User: How does this starting minibinder sit on its target, the ribonuclease P protein component from Pseudomonadota?

Target: MSRNPLGLPRDLRLRQPAAFRDTTRAGLKLRDALFTVYAAPNGLPHGRLGTAVSRRVSSKAVERNRIKRHIRESFRLHQSMLAGLDVVVIAHTAAAAAPSQARADALQRHWRTASSKCARC

Starting design: QEEEEEEEEGGSMEIWMAADNQLDHDEVERLAEIAESEEEAERITEMHVERFKERMKDYDYDGNVDEDIKAYRKNFRKNLKDFREALKQ

This is the structural model for those sequences.
């Protein structure tokens, strides 16, 4: 599979422990069967994404990366509504077996809820 | 809630998540396709660790960058090995 040159830039990724800690401790928590999403205002003109897909979701690195890629692609497609938010997406074991449309639908619902609720933060 | 505290590497969840999100996983998967030996995989790992060190010089933070480098190396090496095993069968 060819690498997509439009991958998520480093500036749009959460990459430091403090950012994850701040978002997961003080952020809005949204959970369904496939994902838990934490969201918190970040004071920036854009959103930032962190993903977590542990070995408990799949022992195969290629499968974990497929789920991460779907999360990153969904984030990229919804950047405008997520502007100003740090989001952390944690996949549950059910996400590995779910159809890709189910993952996409769940993420879109989480983005819309996070955008709506954090507008009043 | 308890699921959010579980980790692959045995450290705090925030440290594990940060180290994992420092990687470009699509790039690591591509590199795994071309690494033909464990020796080449280790050379690739060290090359990317050096690139990470150069990127860290642009960060303005008052942390222990050596711990960040150590976590990056460990995570890069592990992911590269995992992808090589998954792709080469």
């Amino acid at each position: 599979m060819s690498r997509n040159p439009l991958g998520l830039p480093r500036d749009l990724r959460l990459r430091q422990p403090a950012a994850f800690r701040d978002t997961t401790r003080a952020g809005l928590k949204l959970r369904d069967a496939l994902f838990t999403v934490y969201a918190a205002p970040n004071g920036l003109p854009h959103g930032r994404l962190g993903t977590a897909v542990s070995r408990r979701v799949s022992s195969k690195a290629v499968e974990r990366n497929r789920i991460k890629r779907h999360i990153r692609e969904s984030f990229r497609l919804h950047q405008s509504m997520l502007a100003g938010l740090d989001v952390v997406v944690i996949a549950h074991t059910a996400a590995a077996a779910a159809p890709s449309q189910a993952r996409a639908d769940a993420l879109q619902r989480h983005w819309r809820t996070a955008s709506s609720k954090c507008a009043r933060c | 809630q308890e699921e959010e505290e579980e980790e692959e590497e045995g450290g705090s969840m925030e440290i594990w998540m940060a180290a994992d999100n420092q990687l470009d996983h699509d790039e690591v998967e591509r590199l795994a396709e071309i690494a033909e030996s464990e020796e080449e995989a280790e050379r690739i790992t060290e090359m990317h660790v050096e690139r990470f060190k150069e990127r860290m010089k642009d960060y303005d933070y008052d942390g222990n960058v050596d711990e960040d480098i150590k976590a990056y190396r460990k995570n890069f090496r592990k992911n590269l090995k995992d992808f090589r095993e998954a792709l080469k069968q």

Model: Every structure and outcome here is a computed prediction, untested by experiment. The binder's second helix lays Met17, Ala18 and Asn21 against target Phe20. Acidic side chains meet the basic surface nearby: Asp26, in the third helix, pairs with target Arg69 and Arg72, and Asp82, in the fifth, with target Arg64. Each mutant makes substitutions in the best binder so far, the parent sequence.

User: What happens with Ile15 to Val, Asp26 to Thr and Arg30 to Gln?

Model: The mutant is far less likely to bind, by the model, and has no reliable placement. Ile15 originally rests on target Pro17, while binder Arg30 has no steady partner. Threonine cannot reproduce Asp26's salt bridges, a plausible cause that this combination doesn't isolate.

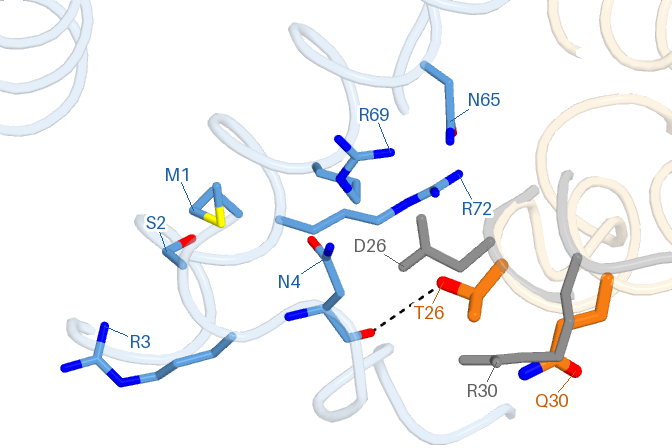
Asp26 to Thr and Arg30 to Gln, old side chains gray and new orange, with target residues including Asn65, Arg69 and Arg72 in blue. Here and below, any dashes link polar atoms that lie close in one sampled model; a bond that most other predictions lack is treated as absent in the text.

User: And Asn21 to Ala, Asp26 to Met and Asp82 to Glu?

Model: These are expected to reduce affinity greatly, and no dependable pose emerges. Alanine cannot make Asn21's hydrogen bond to the backbone of target Thr51, methionine removes Asp26's charge, and glutamate lengthens the acid facing target Arg64. Any of them could be responsible.

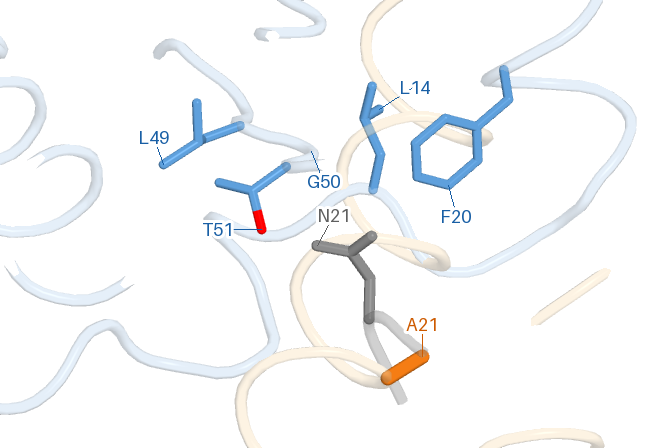
Asn21 to Ala, overlaid on the earlier pose, near target Phe20, Gly50 and Thr51.

User: What about Gln1 to Leu?

Model: Predicted affinity is essentially unchanged, so the parent sequence stays. The terminal glutamine has no steady contact, and leucine only grazes target His92.

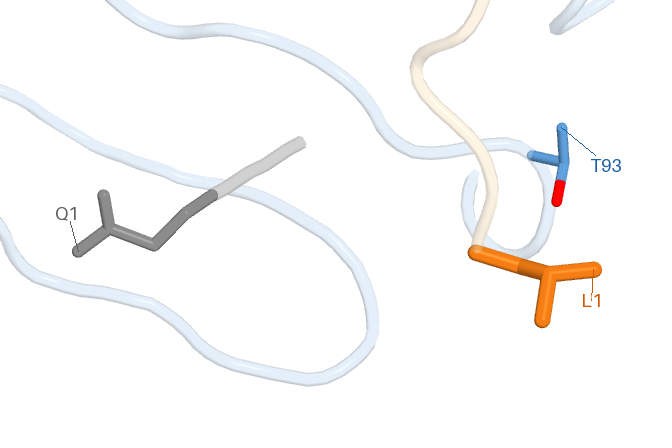
Gln1 to Leu near target Thr93, with the old binder overlaid on the new pose.

User: Gln1 to Val, Glu27 to Pro, Tyr61 to Asn and Asp82 to Lys?

Model: This mutant underperforms badly in silico and cannot be placed with confidence. Gln1, Glu27 and Tyr61 have little or no target contact to lose. However, proline may disturb the third helix, and lysine puts a positive charge where Asp82 pairs with target Arg64.

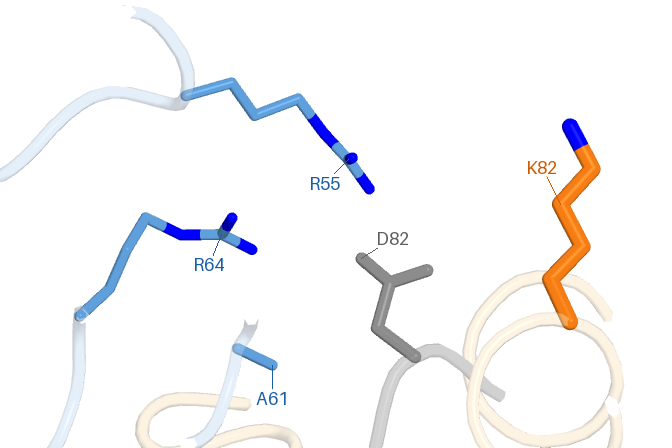
Asp82 to Lys, overlaid on the earlier pose, near target Arg55, Ala61 and Arg64.

User: How does Met17 to Leu fare?

Model: It is expected to enhance affinity, and the mutant becomes the parent sequence. Leucine keeps methionine's contacts with target Phe20 and Ala52 and adds Ile90, suggesting that a branched side chain fits this hydrophobic patch better. The binder shifts, so Glu14 and Ile15 leave target Pro17, while Asp20 gains packing against target Ala52 and a hydrogen bond to the backbone of target Val53.

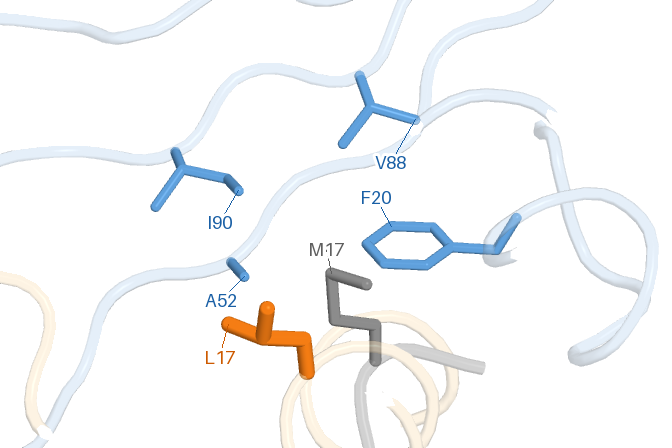
Met17 to Leu among target Phe20, Ala52, Val88 and Ile90.

User: What does Met56 to Arg do?

Model: It makes binding less likely, by the model. Met56, in the fourth helix, lies against target Pro17, whereas arginine finds no lasting partner. A nonpolar side chain probably suits that ring better.

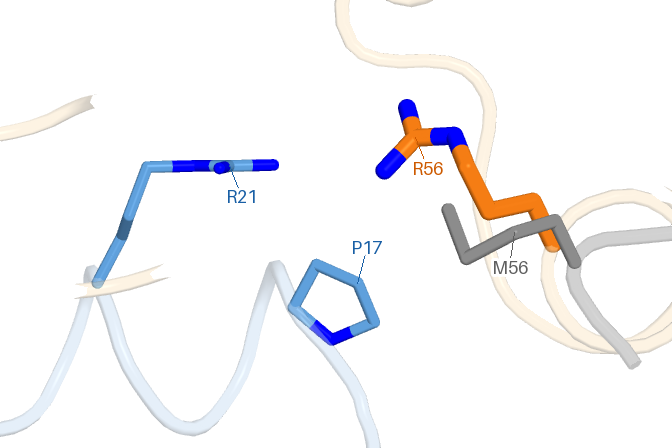
Met56 to Arg near target Pro17 and Arg21.

User: Asp26 to Glu, Asp62 to Gln and Lys78 to Tyr?

Model: Together they underperform in silico. Glu26 keeps the salt bridge to target Arg72 but loses Arg69 and Asn65, and loop residue 62 gives up its bridge to target Arg21. Tyr78 gains a hydrogen bond to target Arg64, but the pose shifts and binder Asp20 releases target Ala52 and Val53.

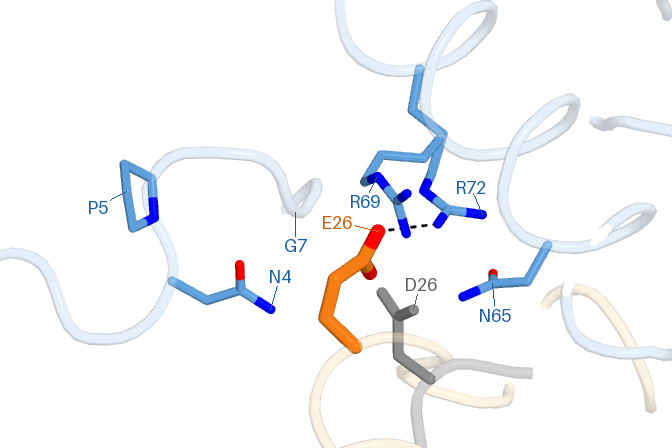
Asp26 to Glu near target Asn65, Arg69 and Arg72.

User: How about Gln1 to Ile, Gln22 to Phe and Glu29 to Tyr?

Model: A large drop in affinity is expected, with no trustworthy pose. Phenylalanine cannot make Gln22's hydrogen bond to the backbone of target Arg15, nor tyrosine Glu29's salt bridge to target Arg69. Their separate costs are unknown.

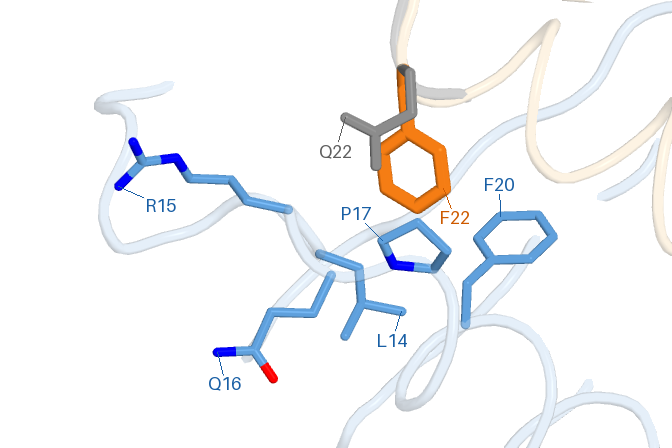
Gln22 to Phe near target Arg15, Pro17 and Phe20.

User: Asp20 to Ser, Asp68 to Ser and Phe83 to Tyr?

Model: By the model, binding becomes much less likely and the placement uncertain. The serines remove acids that pair with target Lys68 and Arg21, respectively. Tyrosine adds a hydroxyl to a ring resting on target Ala61 and Val62, which may also hurt.

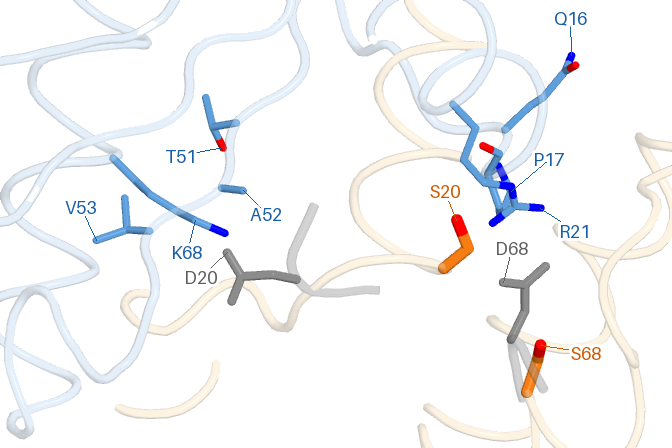
Asp20 to Ser and Asp68 to Ser, overlaid on the earlier pose, with target Arg21, Val53 and Lys68.

User: And Asn64 to Ile?

Model: It underperforms severely in silico. This loop asparagine only brushes target Arg21, and isoleucine has no steady contact, so local contacts don't explain the size of the effect. It may be indirect: the pose moves, separating binder Trp16 from target Ser54 and binder Asp20 from target Ala52 and Val53.

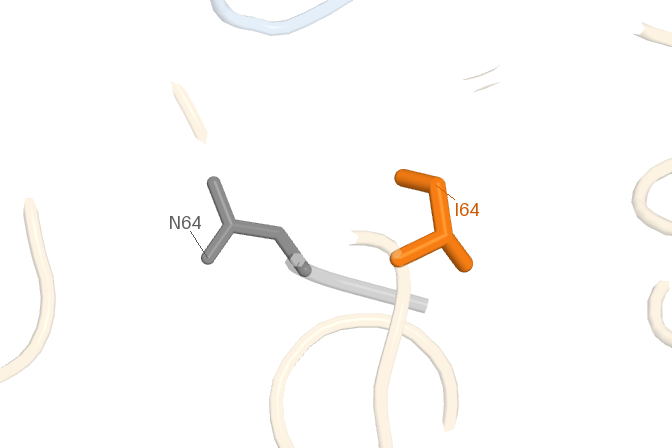
Asn64 to Ile, with the old binder overlaid on the new pose and no target residue close enough to draw.

User: What about Asp82 to Gln?

Model: This alone is expected to reduce affinity sharply, leaving no convincing pose. Asp82 touches target Ala61 and pairs with target Arg64, a salt bridge that neutral glutamine cannot form. Charge probably matters, and the earlier glutamate mutant hints that length might too, although it carries other substitutions.

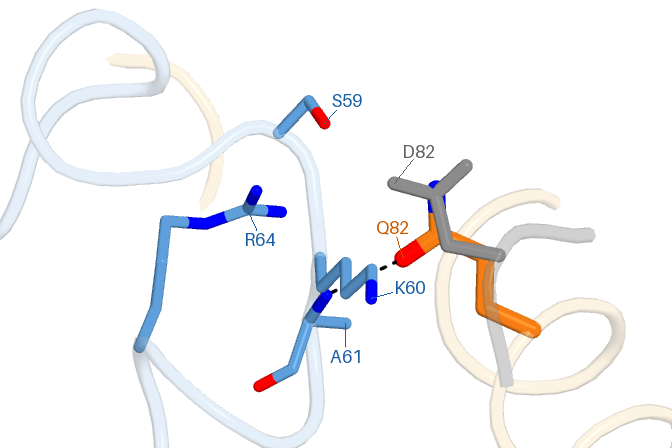
Asp82 to Gln near target Ala61 and Arg64.

User: Asp26 to Tyr, Asp68 to Glu and Asn79 to Phe?

Model: The mutant falls far behind in silico, without a reliable placement. Bulky rings replace Asp26, which pairs with target Arg69 and Arg72, and Asn79, which hydrogen-bonds to target Arg64. Those changes seem harsher than lengthening the acid facing target Arg21, but none is isolated.

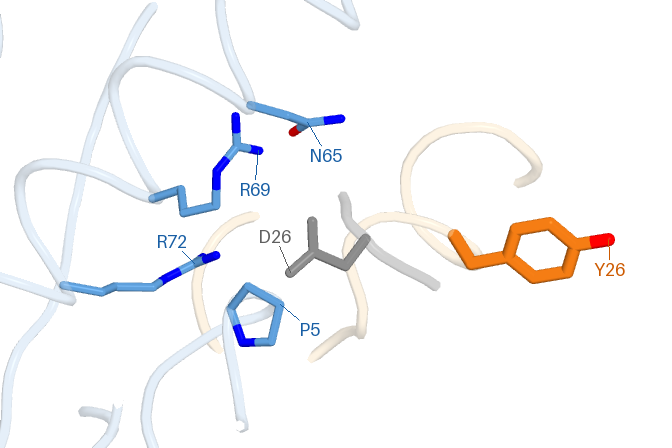
Asp26 to Tyr near target Asn65, Arg69 and Arg72.

User: Asn21 to Met, Tyr61 to Glu, Asp62 to Thr and Asp68 to Ser?

Model: The model makes this one far less likely to bind. Met21 still touches target Phe20 but lacks asparagine's hydrogen bonds to the backbone of target Leu14 and Thr51. Binder residue 61 leaves target Ala18, and both aspartates' salt bridges to target Arg21 disappear.

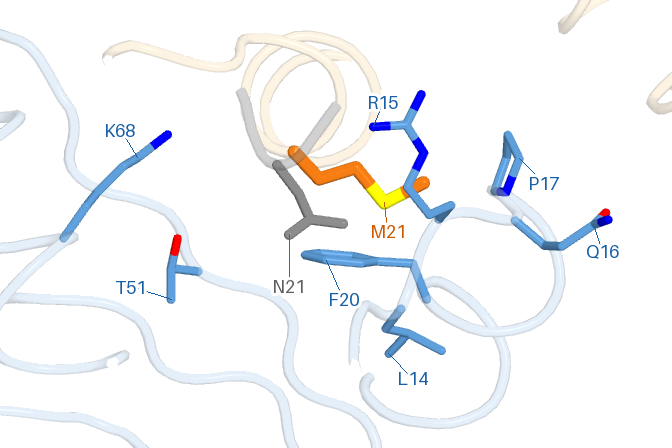
Asn21 to Met near target Leu14, Phe20 and Thr51.

User: How about Gln22 to Leu, His25 to Met, Lys78 to Arg and Ala86 to Tyr?

Model: This mutant outperforms the parent sequence in silico and replaces it. Leu22 trades a hydrogen bond for packing against target Arg15 and Pro17. Met25 gives up histidine's bond to target Lys68 and lies against target Ala61 and Asn65. Tyr86 rests on target Val62, which alanine scarcely reaches, and Arg78 leans on target Arg55 despite their like charges. Added packing plausibly outweighs the lost polar contacts, though no single substitution can take credit.

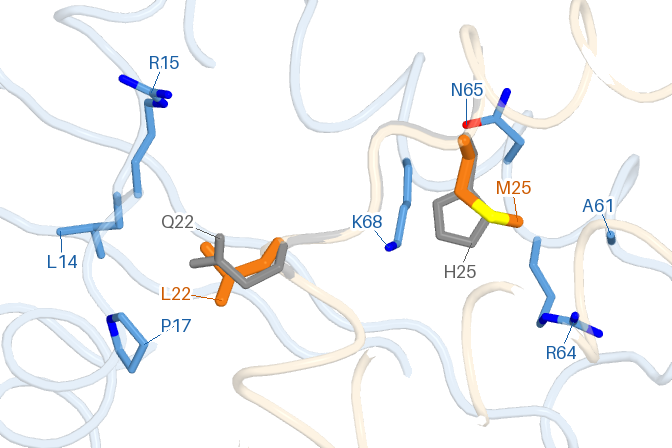
His25 to Met and Gln22 to Leu with target Arg15, Pro17, Ala61 and Asn65.

User: What does Asp20 to Glu do?

Model: It is expected to reduce affinity. Glutamate keeps the contacts with target Ala52 and Val53 and the salt bridge to target Lys68, but its backbone no longer hydrogen-bonds to that lysine. With charge unchanged, the extra length is the likely problem.

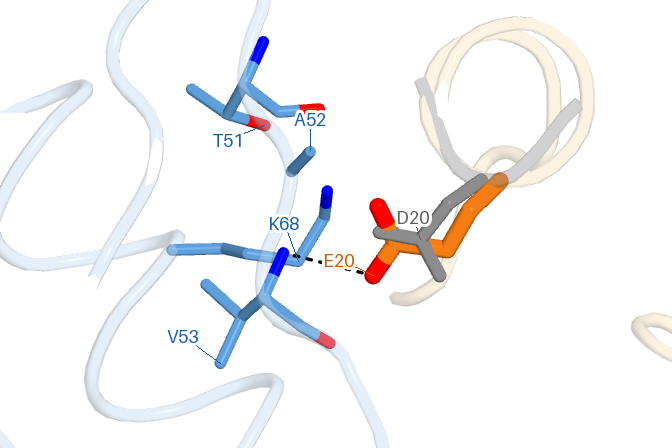
Asp20 to Glu near target Ala52, Val53 and Lys68.

User: Binder Arg55 to Phe, Asp62 to Asn, Asn79 to Gln and Asp82 to Arg?

Model: The combination greatly underperforms in silico, and its pose is unresolved. In the parent sequence, Asp82 pairs with target Arg55 and Arg64, which would probably repel an arginine. Asp62's salt bridge to target Arg25 and Asn79's hydrogen bond to target Arg64 are also at stake, obscuring any effect of the phenylalanine.

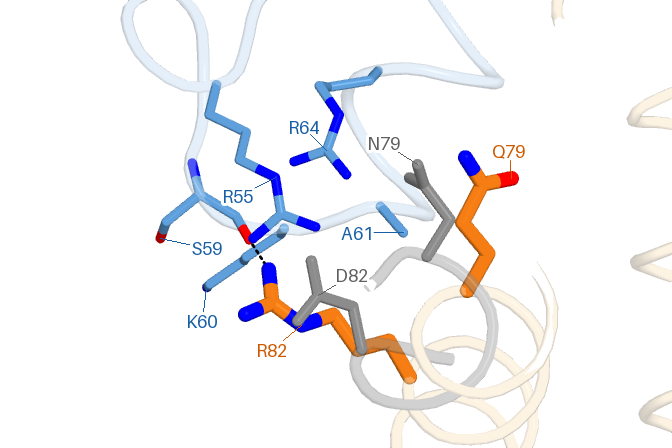
Asp82 to Arg and Asn79 to Gln near target Arg55, Ala61 and Arg64.

User: And Ala18 to Ile, Arg55 to Thr and Tyr59 to Phe in the binder?

Model: These are expected to enhance affinity, and all are carried forward. Ile18 keeps alanine's contact with target Phe20 and also reaches Pro17. Thr55 meets the same proline and removes a positive charge near target Arg15. Loop residue 59 moves from target Gln16 onto target Pro17, Ala18 and Arg21. Better coverage of the proline and less repulsion may both contribute.

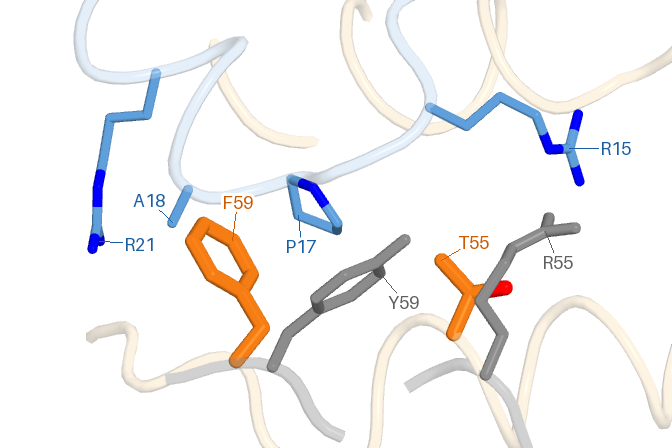
Tyr59 to Phe and Arg55 to Thr near target Arg15, Pro17 and Arg21, with the old binder overlaid on the new pose.

User: Which design comes out best?

Model: That mutant, which far outperforms the starting design in silico and has a confidently predicted interface. It carries Leu17, Ile18, Leu22, Met25, Thr55, Phe59, Arg78 and Tyr86.

Final design: QEEEEEEEEGGSMEIWLIADNLLDMDEVERLAEIAESEEEAERITEMHVERFKETMKDFDYDGNVDEDIKAYRKNFRRNLKDFREYLKQ

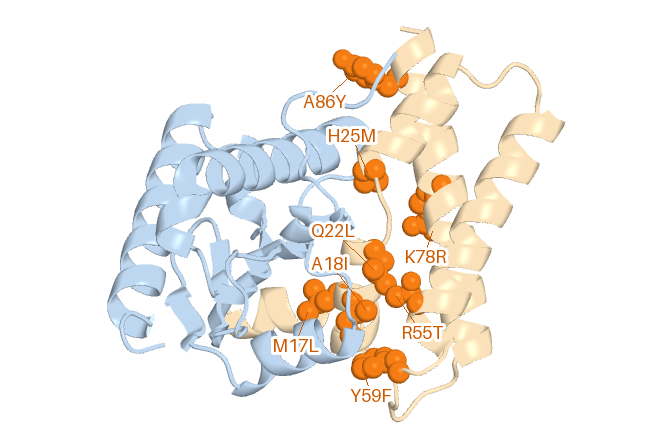
The final complex, target pale blue and binder pale orange, with side chains that differ from the start as orange spheres.

User: What does this target want from a binder?

Model: The predictions favor nonpolar packing flanked by acids. Binder Leu17 suits target Phe20 and Ile90, and binder Met56 suits target Pro17. With support only from combined substitutions, they also favor Ile18 and Phe59 around that proline, Leu22 against target Arg15, and Met25 and Tyr86 over target Ala61 and Val62.

Among polar binder residues, they favor short side chains: Asp20 for target Val53 and Lys68, Asp82 near target Arg55 and Arg64, and, less directly, Asp26 for target Arg69 and Arg72 and Asn21 for the target backbone. They argue against neutralizing or lengthening those aspartates, putting positive charge at binder position 56 or 82, and swapping the loop's Asn64 for isoleucine, however slight its contact appears.